# Nanobody design against a Salmonella beta strand repeat protein

Our target is an autotransporter-associated beta strand repeat-containing protein from Salmonella enterica.

Target sequence: MVKSGDDALALSGANSYTGGTLISSGTLVATNVDALGSGDVTDNATLELNTGGTFDNAISGSGQVVKSGDKTLTLSGSNTYSGGTTISGGTLVATRYQRRYAGRQQR

Starting nanobody: QVQLVESGGGLVQAGGSLRLSCAASESLDSIDQMGWFRQAPGPEREFVATIIFDIDRTYYRNSVKGRFTISRDNAKNTVYLQMNNMKPEDTAVYYCAAKKLNIENPALTNKYWGQGTQVTVSS

Computed backbone of the complex, before any changes:
């Protein structure tokens, strides 16, 4: 799945595609932890997670991740994205420190 | 099929305001998101603003943040774009768009367009 264009696109519900997700511009909003299927996420723009539960997909790329909504979200994937993390609502729990990759990649 | 009818376009002086309306032919409850795009002379329509109904969040092109506000009136099946402090570079045909997501295959998401309304900002 490829998200392009500067607009926002929301995906709700559980999706089963396996080919991964590329975010090349704008904002892709996931409102369910399974909204992006089972493949890796290459985030070169903005991935917004407006949901609770556990998000297992690995996130990479130069883009940012935004946690929104009031629920608690756990990131459990192997995450290497470099654009930083913004928490605009609720709680974000990570299994590993994410910000060290963002700082080192931006030097 | 969703029909979208824009209104409210016209001529405004720089620094002025306009409010665009987009009436949908069906309830906003049956639509996943609506937004505004614009096209000046050039190859592509430019994103302006989007509202995602189920999470009640709005998103804007950076150049219009703080000046434009998208909002909705569910009783009238209508989405608005309030445009304040307008600039000559805002001159374009503004299009309303609506999306009905195909949750099983997001690539098949249906996108519906209005006919467009001209907005002209004079200096």
């Amino acid at each position: 799945m490829v998200k392009s264009g500067d607009d926002a696109l929301a995906l709700s519900g559980a999706n089963s595609y396996t080919g991964g997700t590329l975010i090349s511009s704008g904002t892709l909003v996931a409102t369910n932890v399974d909204a992006l299927g089972s493949g890796d996420v290459t985030d070169n723009a903005t991935l917004e997670l407006n949901t609770g539960g556990t998000f297992d997909n690995a996130i990479s790329g130069s883009g940012q991740v935004v946690k929104s909504g009031d629920k608690t979200l756990t990131l459990s994937g192997s995450n290497t994205y470099s654009g930083g993390t913004t928490i605009s609502g609720g709680t974000l729990v990570a299994t590993r420190y994410q910000r060290r990759y963002a700082g080192r990649q931006q030097r | 099929q969703v029909q979208l009818v824009e209104s409210g376009g016209g001529l405004v002086q720089a620094g002025g305001s306009l409010r665009l309306s987009c009436a949908a032919s069906e309830s906003l409850d049956s639509i996943d998101q609506m937004g505004w795009f614009r096209q000046a002379p050039g190859p592509e329509r430019e994103f302006v603003a989007t509202i995602i109904f189920d999470i009640d969040r709005t998103y804007y092109r950076n150049s219009v943040k703080g000046r434009f506000t998208i909002s909705r009136d569910n009783a009238k099946n209508t989405v608005y774009l309030q445009m304040n402090n307008m600039k000559p570079e805002d001159t374009a045909v503004y299009y309303c768009a609506a999306k009905k997501l195909n949750i099983e295959n997001p690539a098949l998401t249906n996108k519906y367009w209005g006919q467009g309304t001209q907005v002209t900002v004079s200096s």

All structures and binding effects here are computed predictions, not experimental findings.

## CDR2 and its neighbouring loops

We begin with Tyr59Gln/Lys99Ile/Leu101Phe, numbering the nanobody sequentially, and it is predicted to bind more weakly than the starting design, our reference. CDR2 loses an aromatic ring, while CDR3 loses a charge and gains a ring. Neither design settles into a reliable position on the target, so contacts cannot explain the difference.

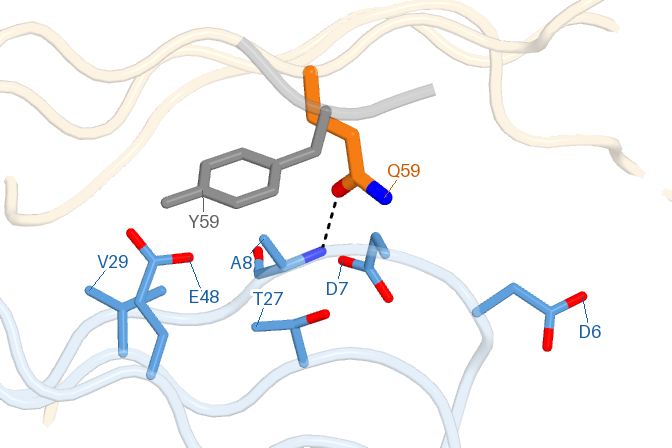
Tyr59Gln with target Asp6, Asp7, Ala8, Thr27, Val29 and Glu48, showing the old side chain in gray, the new one in orange and the target's residues in blue. In every panel, a dashed line is a polar contact in that particular model; the description keeps to bonds found in a majority of the models.

Arg57Tyr, in CDR2, is predicted to be neutral. Trading a flexible positive side chain for an aromatic one leaves the placement just as uncertain, and we keep the reference.

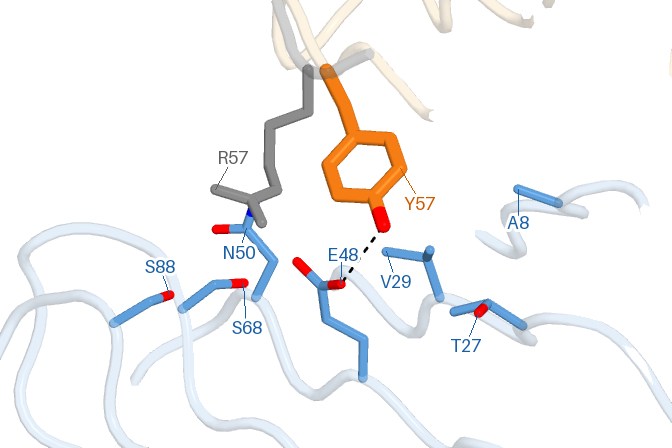
Arg57Tyr with target Val29, Glu48, Asn50 and Ser68.

Next, Ile55His/Tyr59Arg/Lys99Asp comes out behind in the prediction. It makes CDR2 more polar and reverses a charge in CDR3, but with no dependable complex we cannot separate those effects.

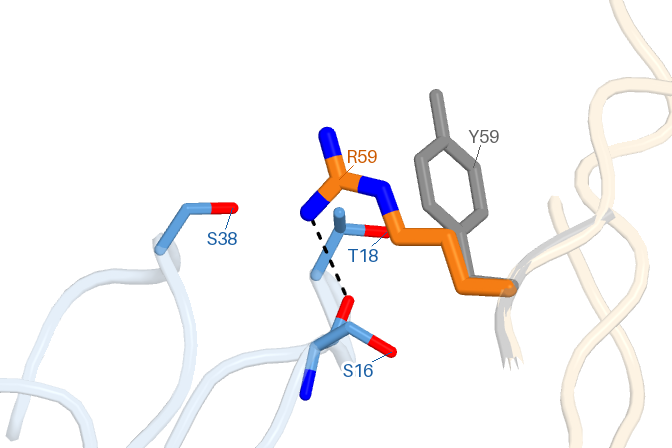
Tyr59Arg with target Ser16, Thr18 and Ser38, the old binder overlaid on the new pose.

For Thr50His, the predicted effect is negative. A small CDR2 side chain gives way to an imidazole ring, which needs more room, though the model is too uncertain to show crowding.

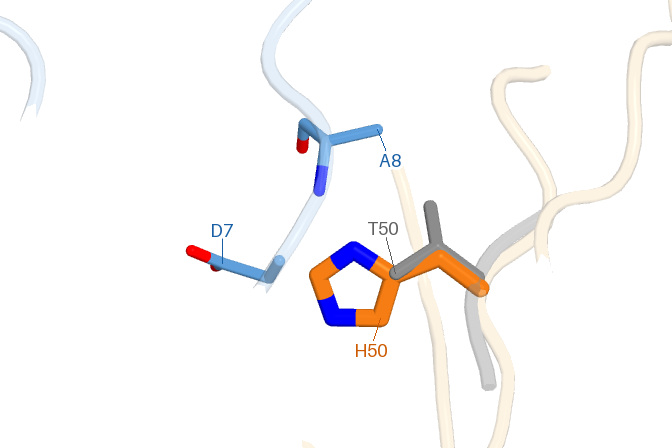
Thr50His with target Asp7 and Ala8.

Ile55Phe is predicted to weaken binding. This CDR2 position stays hydrophobic but becomes larger and flatter, and the binding arrangement remains unresolved.

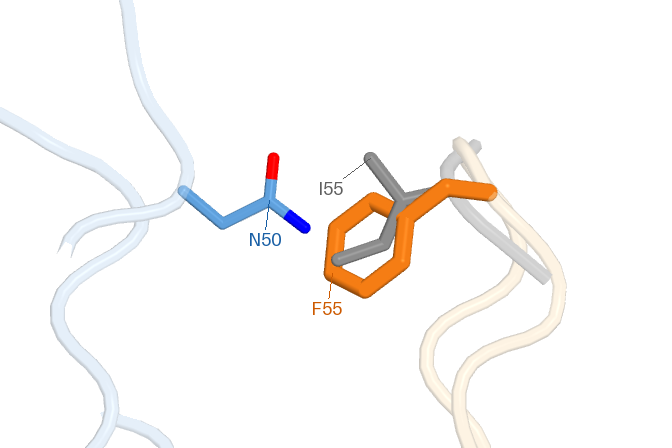
Ile55Phe with target Asn50, the old binder overlaid on the new pose.

Then comes Tyr59Glu, predicted to be deleterious. A carboxylate replaces the tyrosine's broad packing surface, again without trustworthy contacts to interpret.

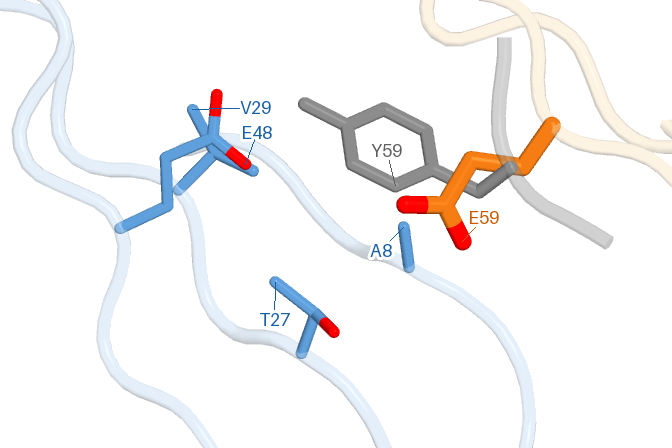
Tyr59Glu with target Ala8, Thr27, Val29 and Glu48.

With Ile52Met, the nanobody is predicted to bind more weakly. Methionine is also nonpolar, but longer and more flexible than branched isoleucine. We cannot tell what either touches here in CDR2.

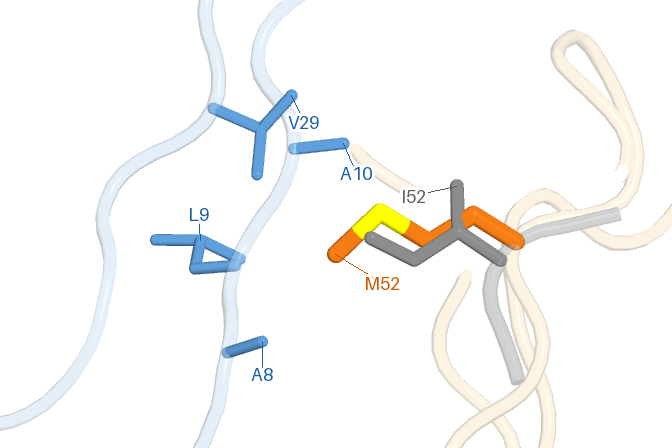
Ile52Met with target Ala8, Leu9, Ala10 and Val29.

Gln33Asp/Tyr59Arg/Leu101Asp falls behind the reference in the prediction. Each of the three CDRs gains a charged residue. Charges are costly to bury without partners, but this uncertain model cannot say whether that happens.

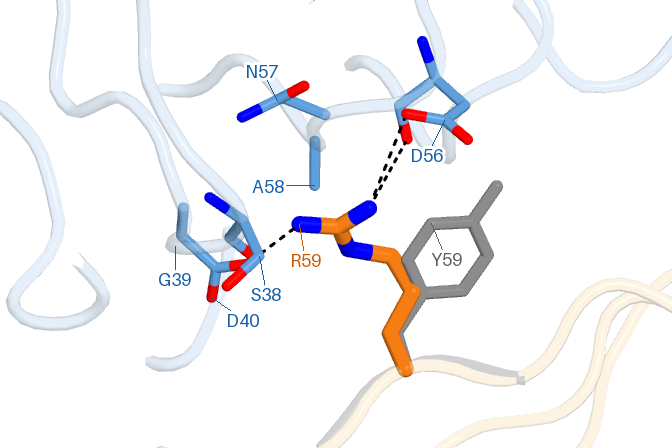
Tyr59Arg with target Ser38, Asp40, Asp56 and Asn57, the old binder overlaid on the new pose.

The predicted effect of Thr50Asp/Ile55Val/Ile103Trp is negative. CDR2 gains an acid and loses a little hydrophobic surface, and CDR3 gains a bulky indole. No clear docking position emerges to show which matters.

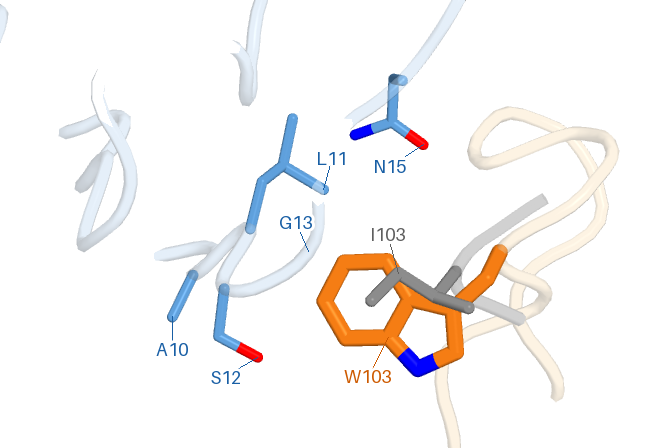
Ile103Trp with target Ala10, Leu11, Ser12, Gly13 and Asn15.

Tyr59Thr is predicted to weaken binding. Threonine keeps a hydroxyl but lacks the ring and its reach, so a hydroxyl alone seems insufficient, although the contacts remain unknown.

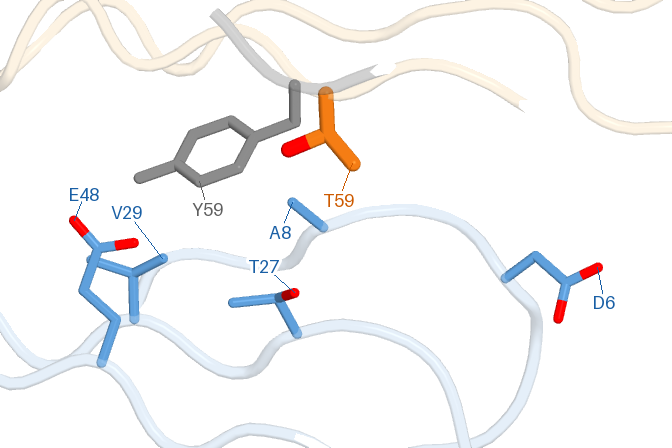
Tyr59Thr with target Ala8, Thr27, Val29 and Glu48.

Ile55Tyr/Arg57Ala/Tyr59Phe, all in CDR2, is predicted to be deleterious. Position 59 now keeps its ring and loses its hydroxyl, but two other edits and an unsettled complex cloud the comparison. Our reference is still the starting nanobody.

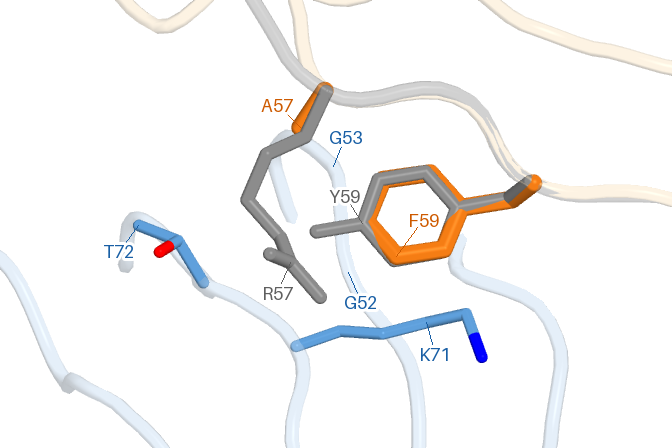
Tyr59Phe and Arg57Ala with target Gly52, Gly53, Lys71 and Thr72, the old binder overlaid on the new pose.

## The early part of CDR3

Leu101Glu is predicted to bind much more tightly, and it becomes the reference. With leucine, the nanobody has no dependable placement. With glutamate, we can read an interface: Glu101 rests against target Leu11 and Ser12, and hydrogen-bonds to the Ser12 side chain and to the backbone of Ser12 and Gly13.

Why might this work? Backbone amides and a serine hydroxyl in a loop can donate hydrogen bonds to a carboxylate, an opportunity leucine cannot use. Such directional bonds plausibly anchor the whole nanobody. The earlier aspartate and phenylalanine at 101 came with other edits, so neither gives a clean comparison.

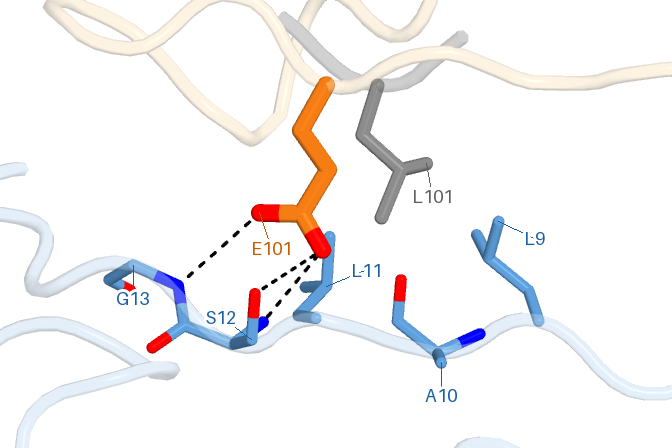
Leu101Glu with target Leu9, Ala10, Leu11, Ser12 and Gly13.

## The CDR2 side of the interface

Ile52Val/Arg57Gln/Lys111Leu comes out far behind in the prediction. In the reference, Ile52 lies against target Ala10 and Val29, and Arg57 forms a salt bridge with target Glu48 while touching Ser68. Lys111, in CDR3, makes no lasting contact. After the edits, the placement is uncertain again. Shorter valine may pack less well, and neutral glutamine cannot form the salt bridge, but neither effect is isolated.

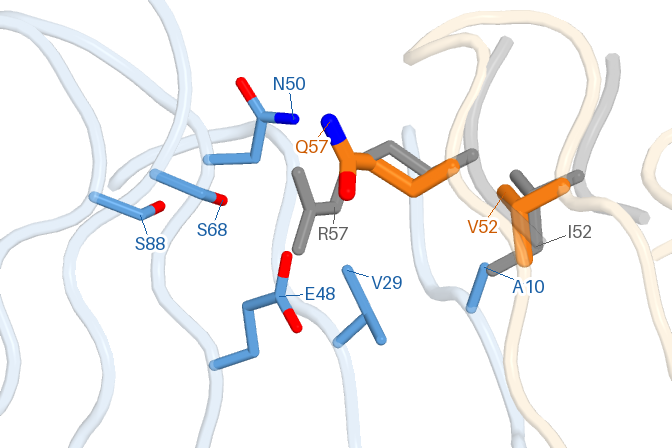
Arg57Gln and Ile52Val with target Ala10, Val29, Glu48, Asn50 and Ser68.

Tyr59Met is predicted to weaken binding greatly. The reference tyrosine covers target Ala8, Val29 and Glu48 and hydrogen-bonds to Glu48. Methionine offers nonpolar surface but neither a rigid ring nor a hydroxyl, and the model no longer places the nanobody reliably.

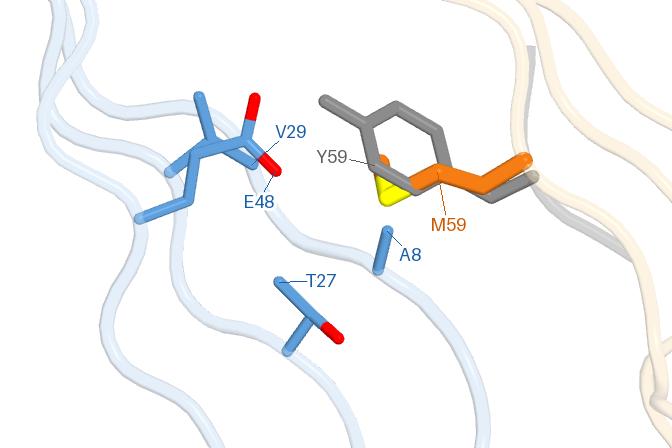
Tyr59Met with target Ala8, Thr27, Val29 and Glu48.

For Tyr59Trp, the predicted effect is strongly negative. Tryptophan keeps target Ala8 and Val29 and reaches Thr27, but gives up both the packing and the hydrogen bond with Glu48. Nanobody Arg57 also loses touch with target Ser68. Taken with the earlier substitutions, this suggests that position 59 needs tyrosine's combination: a ring over small nonpolar side chains and a hydroxyl positioned for the acid.

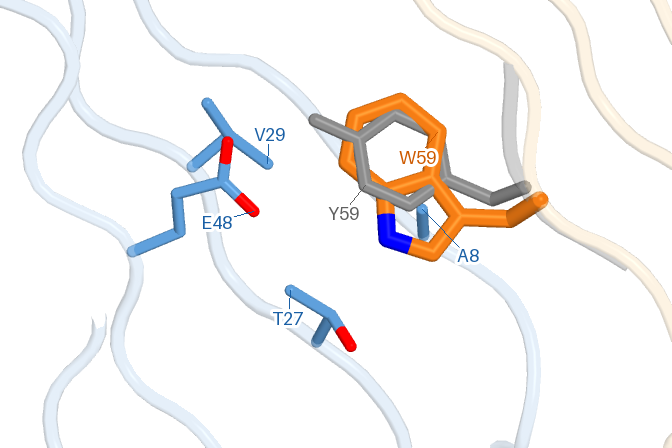
Tyr59Trp with target Ala8, Thr27, Val29 and Glu48.

## Along CDR3

Ala107Lys is predicted to be strongly deleterious. Alanine sits against target Tyr17, whereas lysine finds no stable partner. The change spreads along the loop, as nanobody Glu101 loses its packing on target Ser12 and Pro106 loses target Gly13. A long, charged side chain probably cannot fit where the methyl group does, and so shifts CDR3.

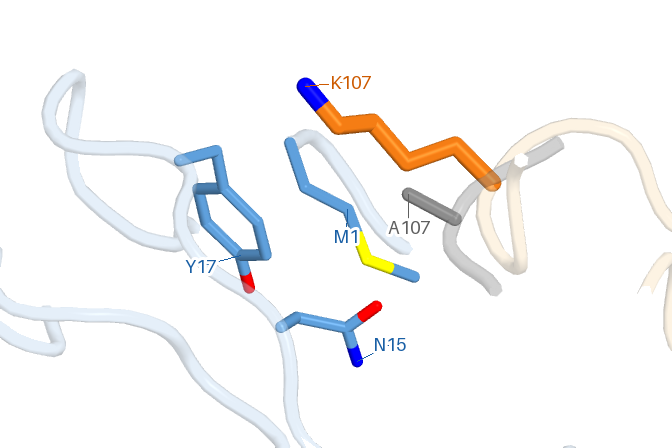
Ala107Lys with target Met1, Asn15 and Tyr17.

Lys99Tyr/Ile103Lys/Leu108Asp is predicted to strengthen binding, and we carry all three edits into the new reference. Lys99 forms a salt bridge with target Asp7 and touches Leu9; tyrosine keeps the Leu9 contact and hydrogen-bonds to Asp7 instead. Position 103 goes from no persistent contact to grazing target Ser12, Ala14 and Asn15, while 108 has no consistent partner before or after. Elsewhere, nanobody Thr50 gains contact with target Ala8, and Arg57 loses Ser68.

The ring may suit Leu9, and charged residues may suit exposed positions better than hydrophobic ones, but no single edit can take the credit. We do learn that a design can give up a salt bridge and still improve in the prediction.

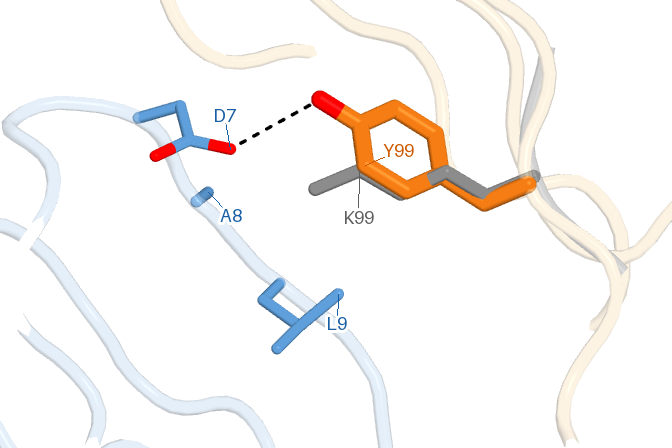
Lys99Tyr with target Asp7, Ala8 and Leu9.

Thr109Val comes out ahead in the prediction and is kept. Threonine has no regular contact with the target, while valine just brushes target Leu9 and Leu11. Swapping a hydroxyl for a methyl preserves the shape and plausibly suits those leucines, though such light contact may not explain the whole gain.

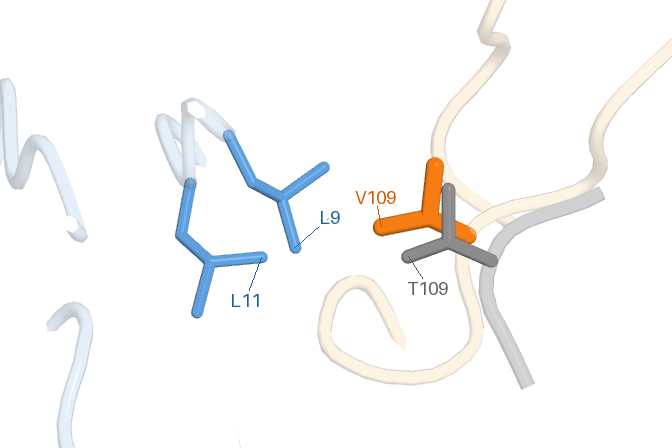
Thr109Val with target Leu9 and Leu11.

## The interface as a whole

That design is the best overall. It carries Lys99Tyr/Leu101Glu/Ile103Lys/Leu108Asp/Thr109Val, all in CDR3, has a confidently modelled interface, and is predicted to bind much more tightly than the start.

Final nanobody: QVQLVESGGGLVQAGGSLRLSCAASESLDSIDQMGWFRQAPGPEREFVATIIFDIDRTYYRNSVKGRFTISRDNAKNTVYLQMNNMKPEDTAVYYCAAYKENKENPADVNKYWGQGTQVTVSS

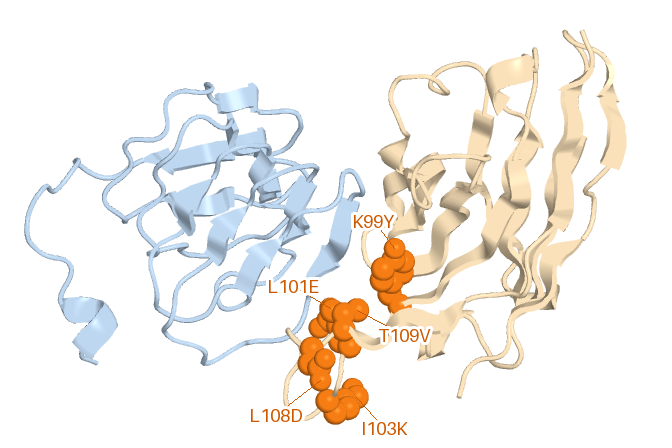
The final complex, with the target pale blue, the nanobody pale orange and the side chains that differ from the start as orange spheres.

So what does this target want? Above all, the predictions favor glutamate at nanobody position 101, accepting hydrogen bonds from the target's Ser12–Gly13 loop. Beside it they favor a compact turn, with nanobody Pro106 against target Gly13 and Asn15, and Ala107 against target Tyr17 with its backbone hydrogen-bonded to Asn15. Nanobody Tyr99 and, more lightly, Val109 offer nonpolar surface to target Leu9. The Tyr99 hydrogen bond to Asp7 is not among the final model's main contacts.

In CDR2, the predictions favor the original residues: Tyr59 over target Ala8 and Val29 with a hydrogen bond to Glu48, positive Arg57 paired with that same acid, Ile52 on target Ala10 and Val29, and Ile55 on target Thr31 and Asn50. The evidence is clearest for Tyr59, since the others were edited alone only while the placement was uncertain. Nanobody Gln33 hydrogen-bonds to the backbone of target Ala8 and Ala10. Framework Phe37 and Phe47, never edited, lie against target Asp7, with Phe47 also reaching Asp6.

What the predictions disfavor is replacing Tyr59, even with another aromatic, putting a long charged residue at 107, or shortening Ile52 while removing the charge at 57. They favor side chains that match their neighbours in both size and hydrogen bonding.